Side-chain replacements in a minibinder against a DUF6194 protein

The binder covers a stretch of strands, loops and adjoining helices on a bacterial DUF6194 domain-containing protein. Tyrosines, tryptophans and a methionine give this surface nonpolar patches, interspersed with arginines and lysines. Every structure here is computed, and every statement about binding rests on a prediction rather than a measurement.

The target sequence is MSQSKWIETDTVHDHISTLEGVIPKDAWGETSYFYNPGRIFERGTYFATVKQKDGDNDKASHLDRDGIWRLNIGVTKGTYFERFGPPPPRPGKGGIVDGDWNYTALDTLTPHPVYGWMSWVAVLNPSKTTWQQCIALIEDAHGRAKINFEKRVEKLP

The starting binder, a helical protein of 64 residues, is GWTWDEVLEELQQVYTHMQLAEIEKYLVEIVESGDKEAMALSKEEMIEKALPDLKPILEAFDNH

Backbone model:
């Protein structure tokens, strides 16, 4: 049986959900992934999302097109730098990350259109080939979230 | 005082991007209202001030 060259959201969800300590949360057309082993914090540490609808302040990718979704990954600053160079400045209200990126293109890793300044990256509807790169980026982000979580645990009374 | 980057980078570790958009609106209101006392706060003080005011809005996103 021939498989589609494109990855579906269930493939992404299944992969991220196998990572240590991951708690998914669905809201408003977006699945958000937190590192929170044991659910010891109310909220855990946020590191990845799958977004299927435009938001009020996040419309640059035109996610309201049928079948279009975006994987967003909060990588380390070092990993971001290796791929894109230094993060751009925070955009003004209603703006997007400055640069020559096409935020509507499928299968193309870019900075996150709104949150690239915080080292978030994004890809719409990745192919199987691009998904292999995304797996490594997700592991980087999960590791970042684990480090942040451990620091929060150290500050507990 | 606090900067936008300091506050938003700290809160993005625990709040979703939709919740951050609401936090950003709150900070815009502080600046646009000319609340000089709030603008002079440290990052930690600004977060401590903002979160109780934002609580009902942020909790609405959590109740899905």
């Amino acid at each position: 049986m021939s498989q589609s060259k494109w990855i579906e959201t269930d493939t992404v969800h299944d992969h991220i959900s196998t990572l240590e300590g991951v708690i998914p949360k669905d809201a408003w057309g977006e699945t958000s992934y937190f590192y929170n082993p044991g659910r010891i914090f109310e909220r855990g540490t946020y590191f990845a999302t799958v977004k299927q609808k435009d938001g009020d302040n996040d419309k640059a990718s035109h996610l309201d097109r049928d079948g279009i979704w975006r994987l967003n990954i909060g990588v380390t600053k070092g990993t971001y730098f290796e791929r894109f160079g230094p993060p751009p400045p925070r955009p003004g209200k209603g703006g997007i990350v400055d640069g020559d990126w096409n935020y509507t293109a499928l299968d193309t890793l870019t900075p996150h259109p709104v949150y690239g300044w915080m080292s978030w990256v994004a890809v719409l509807n990745p192919s199987k080939t691009t998904w292999q790169q995304c797996i490594a980026l997700i592991e980087d982000a999960h590791g970042r979230a684990k480090i942040n979580f451990e620091k929060r645990v150290e500050k507990l009374p | 005082g606090w900067t936008w980057d300091e506050v938003l980078e700290e809160l993005q570790q625990v709040y979703t991007h939709m919740q951050l958009a609401e936090i950003e609106k709150y900070l815009v209101e502080i600046v646009e209202s000319g609340d000089k006392e709030a603008m002079a706060l440290s990052k930690e003080e600004m977060i401590e001030k903002a979160l109780p005011d934002l609580k009902p809005i942020l909790e609405a996103f959590d109740n899905h």

The binder's first helix runs past target R90, W117 and M118. The following loop and the start of its second helix meet target Y46, while its fourth helix and tail lie by target K25 to W28. Replacements are always in the binder, and each design is made from and compared with the parent, the best design so far.

In the modelled complex, W4D/Q12W binds far less favorably than the parent. Binder W4 had rested against target R90, while Q12 touched target M118 and hydrogen-bonded to target W120. The variant cannot be placed reliably, so the contacts do not reveal which replacement is responsible.

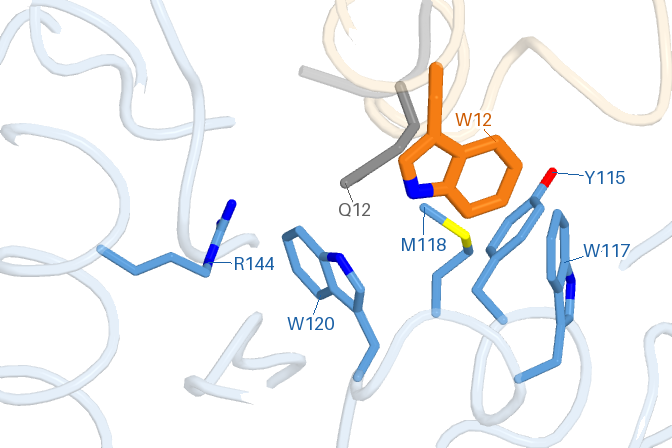
Q12W near target W117, M118 and W120, with the old side chain in gray, the new one in orange and target residues in blue. In every panel, a dashed line is a polar contact in that particular model; the text counts only contacts that most of the models share.

With T16F in place, predicted binding is much worse. The loop threonine had nestled against target F34 and Y46. A phenyl ring may be too large there, though no trustworthy arrangement emerges to confirm it.

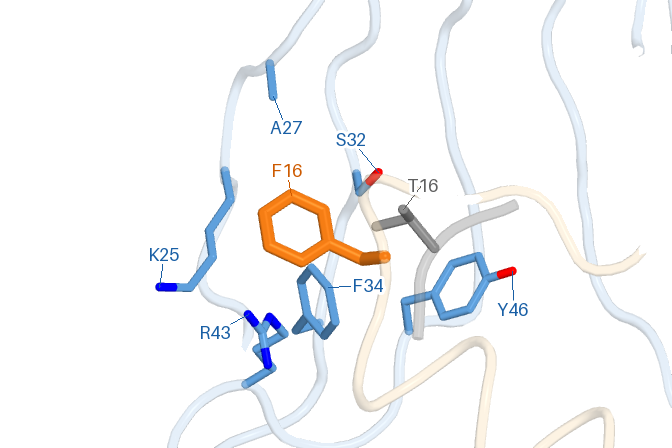
T16F with target F34, R43 and Y46.

If H17W/H64G is introduced, binding is expected to weaken sharply. In the parent, H17 sits against target Y46, Y115 and W120, with backbone hydrogen bonds to both tyrosines, and H64 touches target A27. Crowding at position 17 is plausible, but the variant's position is uncertain and the two effects cannot be separated.

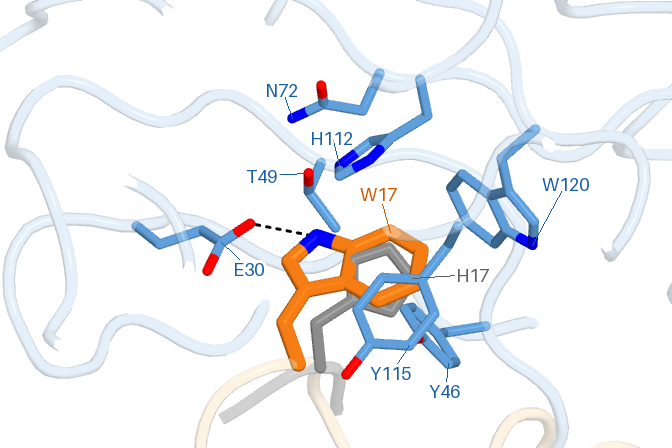
H17W among target Y46, H112, Y115 and W120.

Computed binding by M18I resembles that of the parent, which is retained. Both side chains lean on target W28, which seems to accept either nonpolar shape. Binder E59 also comes near the like-charged target E42, without evident net cost.

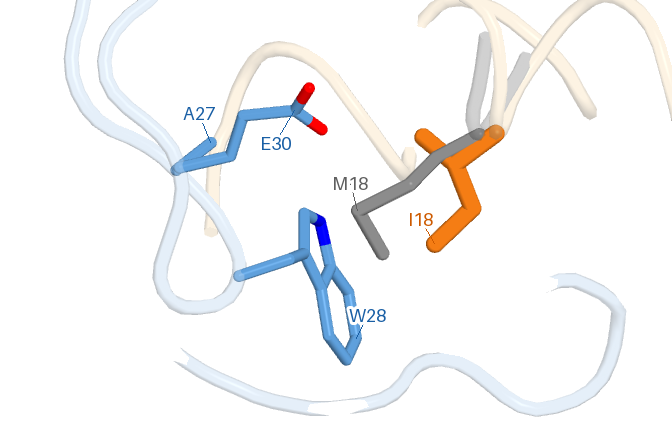
M18I beside target A27, W28 and E30.

The W4I design is modelled to bind more favorably and becomes the parent. Isoleucine lies against target R90, as tryptophan did. The smaller branched group may fit the arginine's aliphatic stem better, but the contacts alone do not explain the gain.

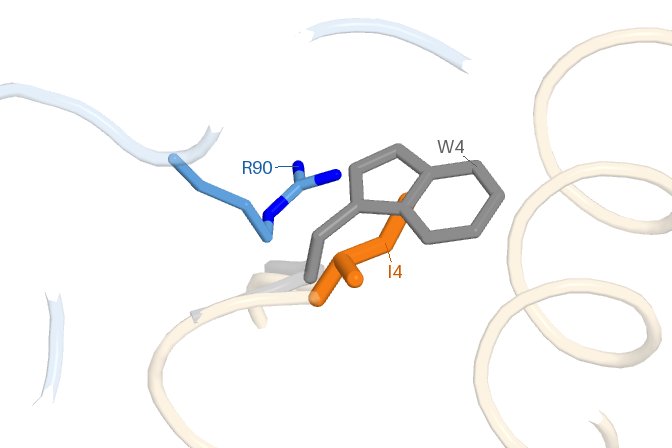
W4I next to target R90.

With F61Y, the binder is predicted to hold the target about equally well, and the parent stays. Either ring rests on target W28, so the added hydroxyl appears to matter little here.

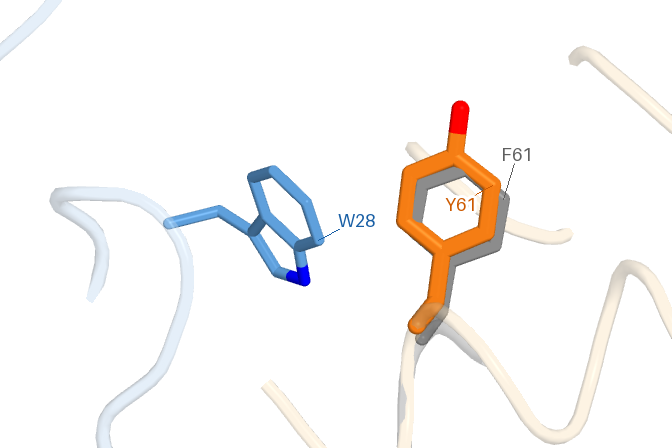
F61Y alongside target W28.

Introducing T16R/A60L is expected to weaken binding greatly. Binder T16 had fitted against target F34 and Y46, whereas A60 only grazed target W28. No dependable complex is obtained. Together with T16F, this suggests that position 16 has little room, although the leucine may contribute.

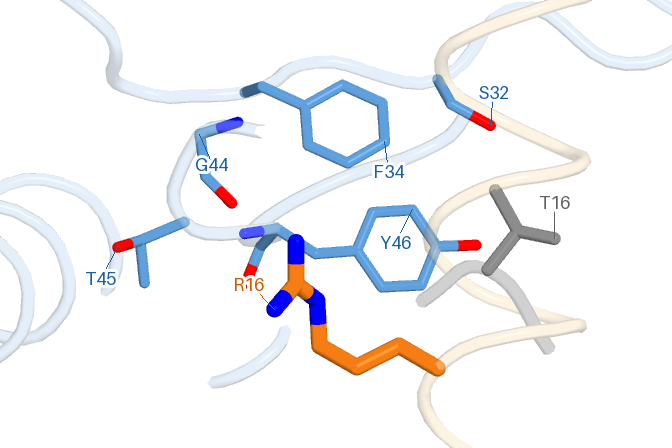
T16R, with the variant laid onto the earlier design's pose, near target S32, F34 and Y46.

Predicted binding by H17M trails the parent's. Methionine preserves the backbone hydrogen bonds and aromatic neighbors of histidine, and even reaches target H112. No lost contact accounts for the decline, but a compact polar ring may suit this site better than a flexible thioether.

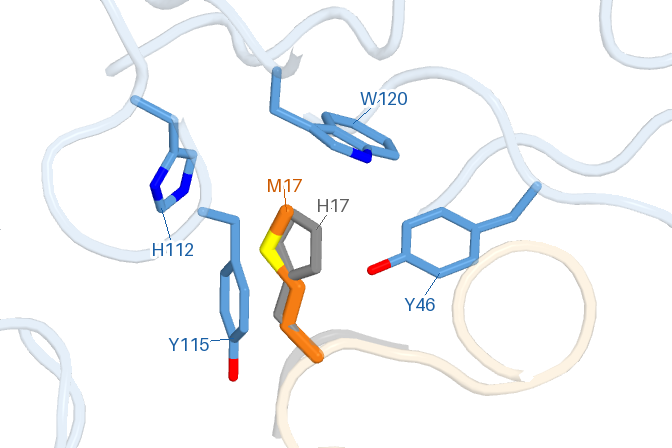
H17M with target Y46, H112, Y115 and W120.

In the computed complex, D5Q/H17F binds less favorably than the parent. Glutamine still touches target W117 but gives up aspartate's salt bridge and packing with target R90. Phenylalanine stays among the aromatics, yet the backbone hydrogen bond to target Y115 disappears, as does the bond from binder Q12 to target W120. Binder L20 gains contact with target M118. The polar losses probably outweigh that gain, though neither replacement can be singled out.

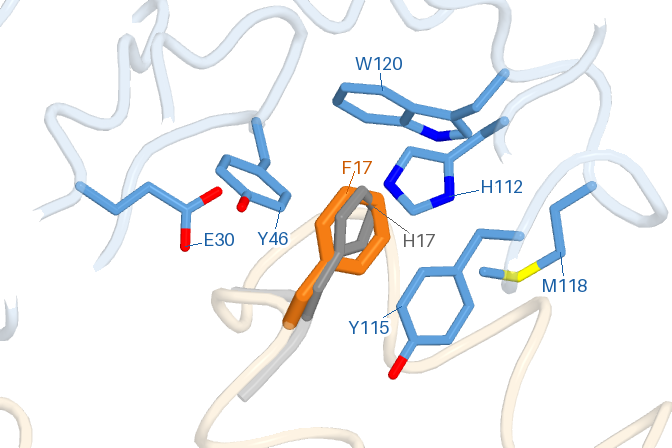
H17F near target Y46, Y115, M118 and W120.

With H17W alone, predicted binding is far worse. The indole contacts target Y46, H112, Y115 and W120, but both backbone hydrogen bonds are gone. Binder E9, T16 and A21 also lose contact with target W117, F34 and N57, respectively, as though the larger ring were prying the surfaces apart.

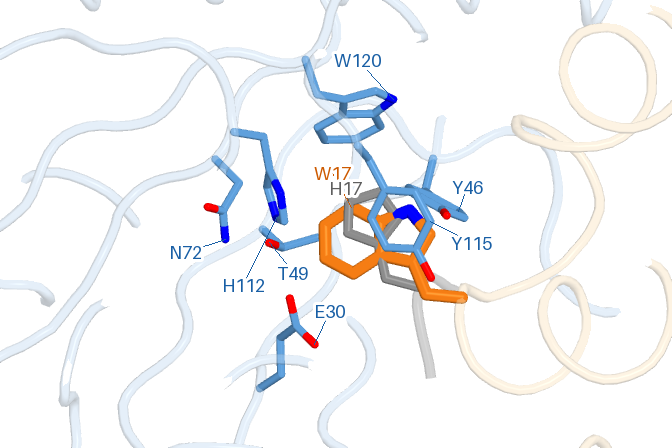
H17W surrounded by target Y46, H112, Y115 and W120.

If E9M/Y15V is introduced, binding is expected to stay about the same, so the parent is kept. Methionine retains glutamate's packing against target W117 and M118 but cannot form its salt bridge to target K77. Valine only brushes target R43 and Y46, where tyrosine had lain against the arginine. New contacts from binder L20 to target Y115 and M118 may compensate.

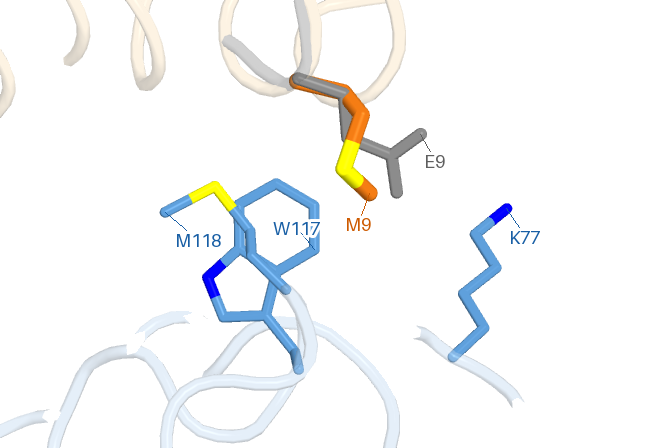
E9M with target K77, W117 and M118.

Modelled binding by D5I falls short of the parent's. Isoleucine still touches target R90 and W117, but the salt bridge to that arginine is lost. Although binder D62 gains a bridge to target K25, the result suggests that negative charge matters at position 5.

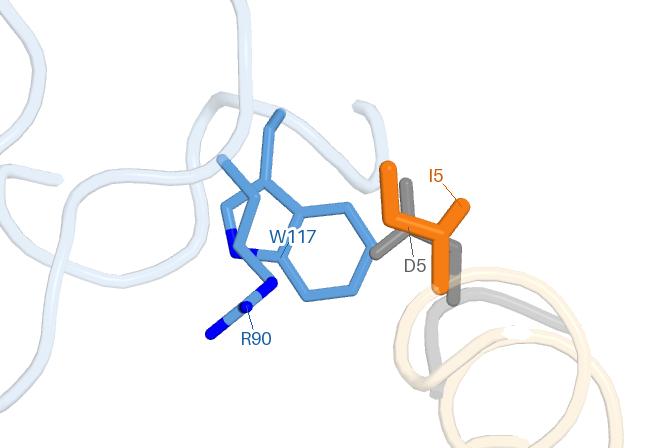
D5I beside target R90 and W117.

The Q12V/H64E design is computed to bind far more favorably, and both replacements are carried forward. Valine keeps the contact with target M118 while dropping the hydrogen bond to target W120. H64 had no persistent partner in this parent, whereas glutamate lies against target A27 and W28 and hydrogen-bonds to the latter's backbone. Elsewhere, binder Q13 gains a hydrogen bond to target R144, V14 a backbone hydrogen bond to target R43, and L20 a contact with target Y115. The E9 bridge to target K77 goes, as does packing by T16 on target F34 and by F61 on target W28. An anchored tail and a resettled first helix could both help, and their shares are unknown.

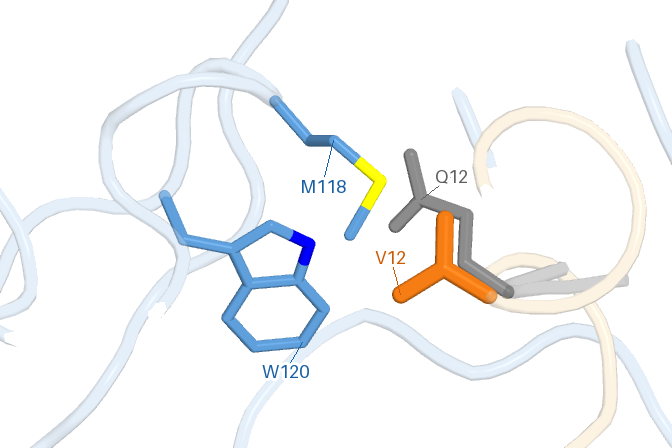
Q12V near target M118 and W120.

With E9D/D62T in place, predicted binding is much poorer. The shorter aspartate forms a salt bridge to target K77 but loses glutamate's packing against target W117 and M118. Threonine makes no lasting contact, where D62 had bridged to target R43 and held target K25 through packing and a backbone hydrogen bond. Binder V14 and Q19 also lose their hydrogen bonds to target R43, and F61 its backbone bond to target W28. New contacts by binder Y15, T16 and L20 apparently cannot compensate, and either replacement could be the main cause.

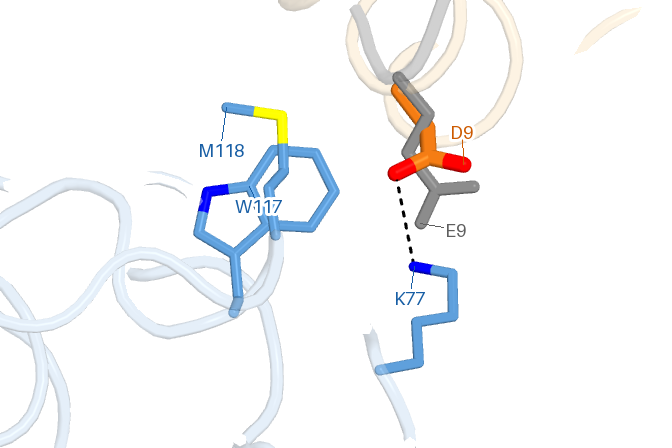
E9D with target K77, W117 and M118.

If V12G/F61Y is introduced, binding is expected to improve, and this design becomes the parent. Glycine gives up valine's contact with target M118 and only skims target Y46. Tyrosine keeps phenylalanine's backbone hydrogen bond to target W28, while binder E64 approaches the like-charged target D26. These contacts do not explain the gain. The earlier neutrality of F61Y hints that glycine helps, perhaps by making room, but that comparison involved a different parent.

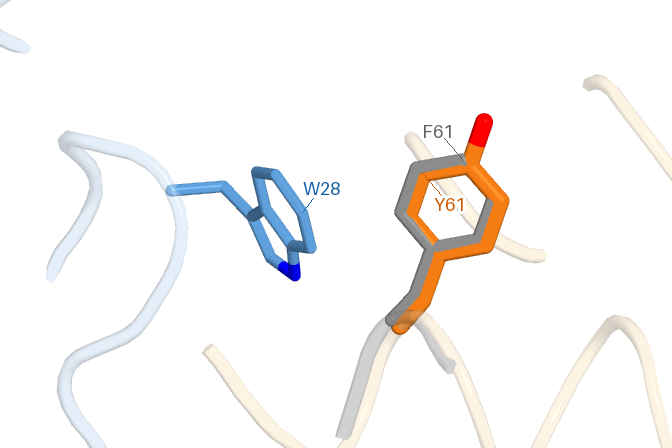
F61Y next to target W28.

Predicted binding by A60R is similar to the parent's, and the replacement is not kept. Alanine scarcely reached target W28, whereas arginine makes a backbone hydrogen bond to it. Binder Y61 loses its own bond to that residue, so the exchange may simply balance. Binder E64 also moves away from target D26, with no evident net benefit.

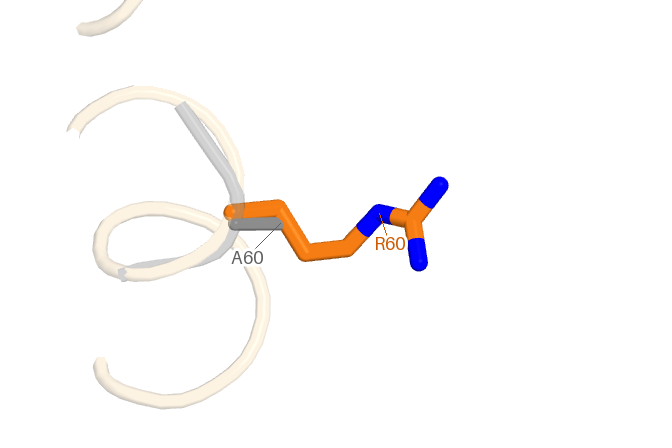
A60R, with no target residue close enough to be drawn.

The best design overall carries W4I/Q12G/F61Y/H64E and is predicted to bind far better than the start, with a confidently modelled interface. Its sequence is GWTIDEVLEELGQVYTHMQLAEIEKYLVEIVESGDKEAMALSKEEMIEKALPDLKPILEAYDNE

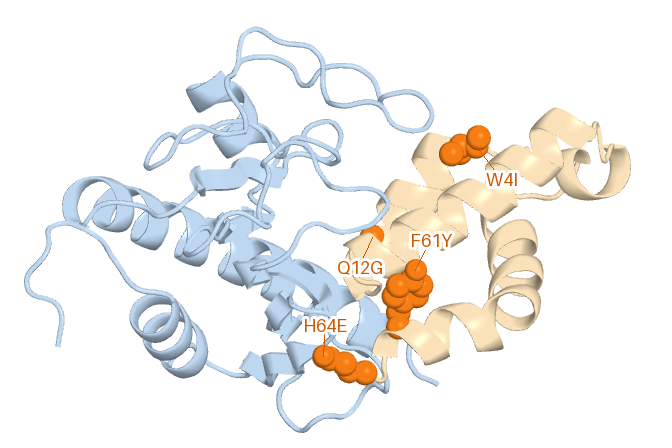
The whole final complex, with the target in pale blue, the binder in pale orange and side chains that differ from the start as orange spheres.

The predictions favor a binder centered on a small T16 against target Y46, with H17 among target Y46, Y115 and W120 and its backbone hydrogen bonds intact. Along the first helix, they favor isoleucine at position 4 and aspartate at 5 beside target R90. Position 9 seems to need enough length to reach target W117 and M118 more than it needs charge. Paired replacements suggest, less firmly, a small residue at 12, aspartate at 62 facing target K25 and R43, and glutamate at 64 by the backbone of target W28. Binder positions 18, 60 and 61 tolerate some variation. The changes to avoid, by these predictions, are bulk at 16, methionine or larger aromatics at 17, and loss of the charge at 5.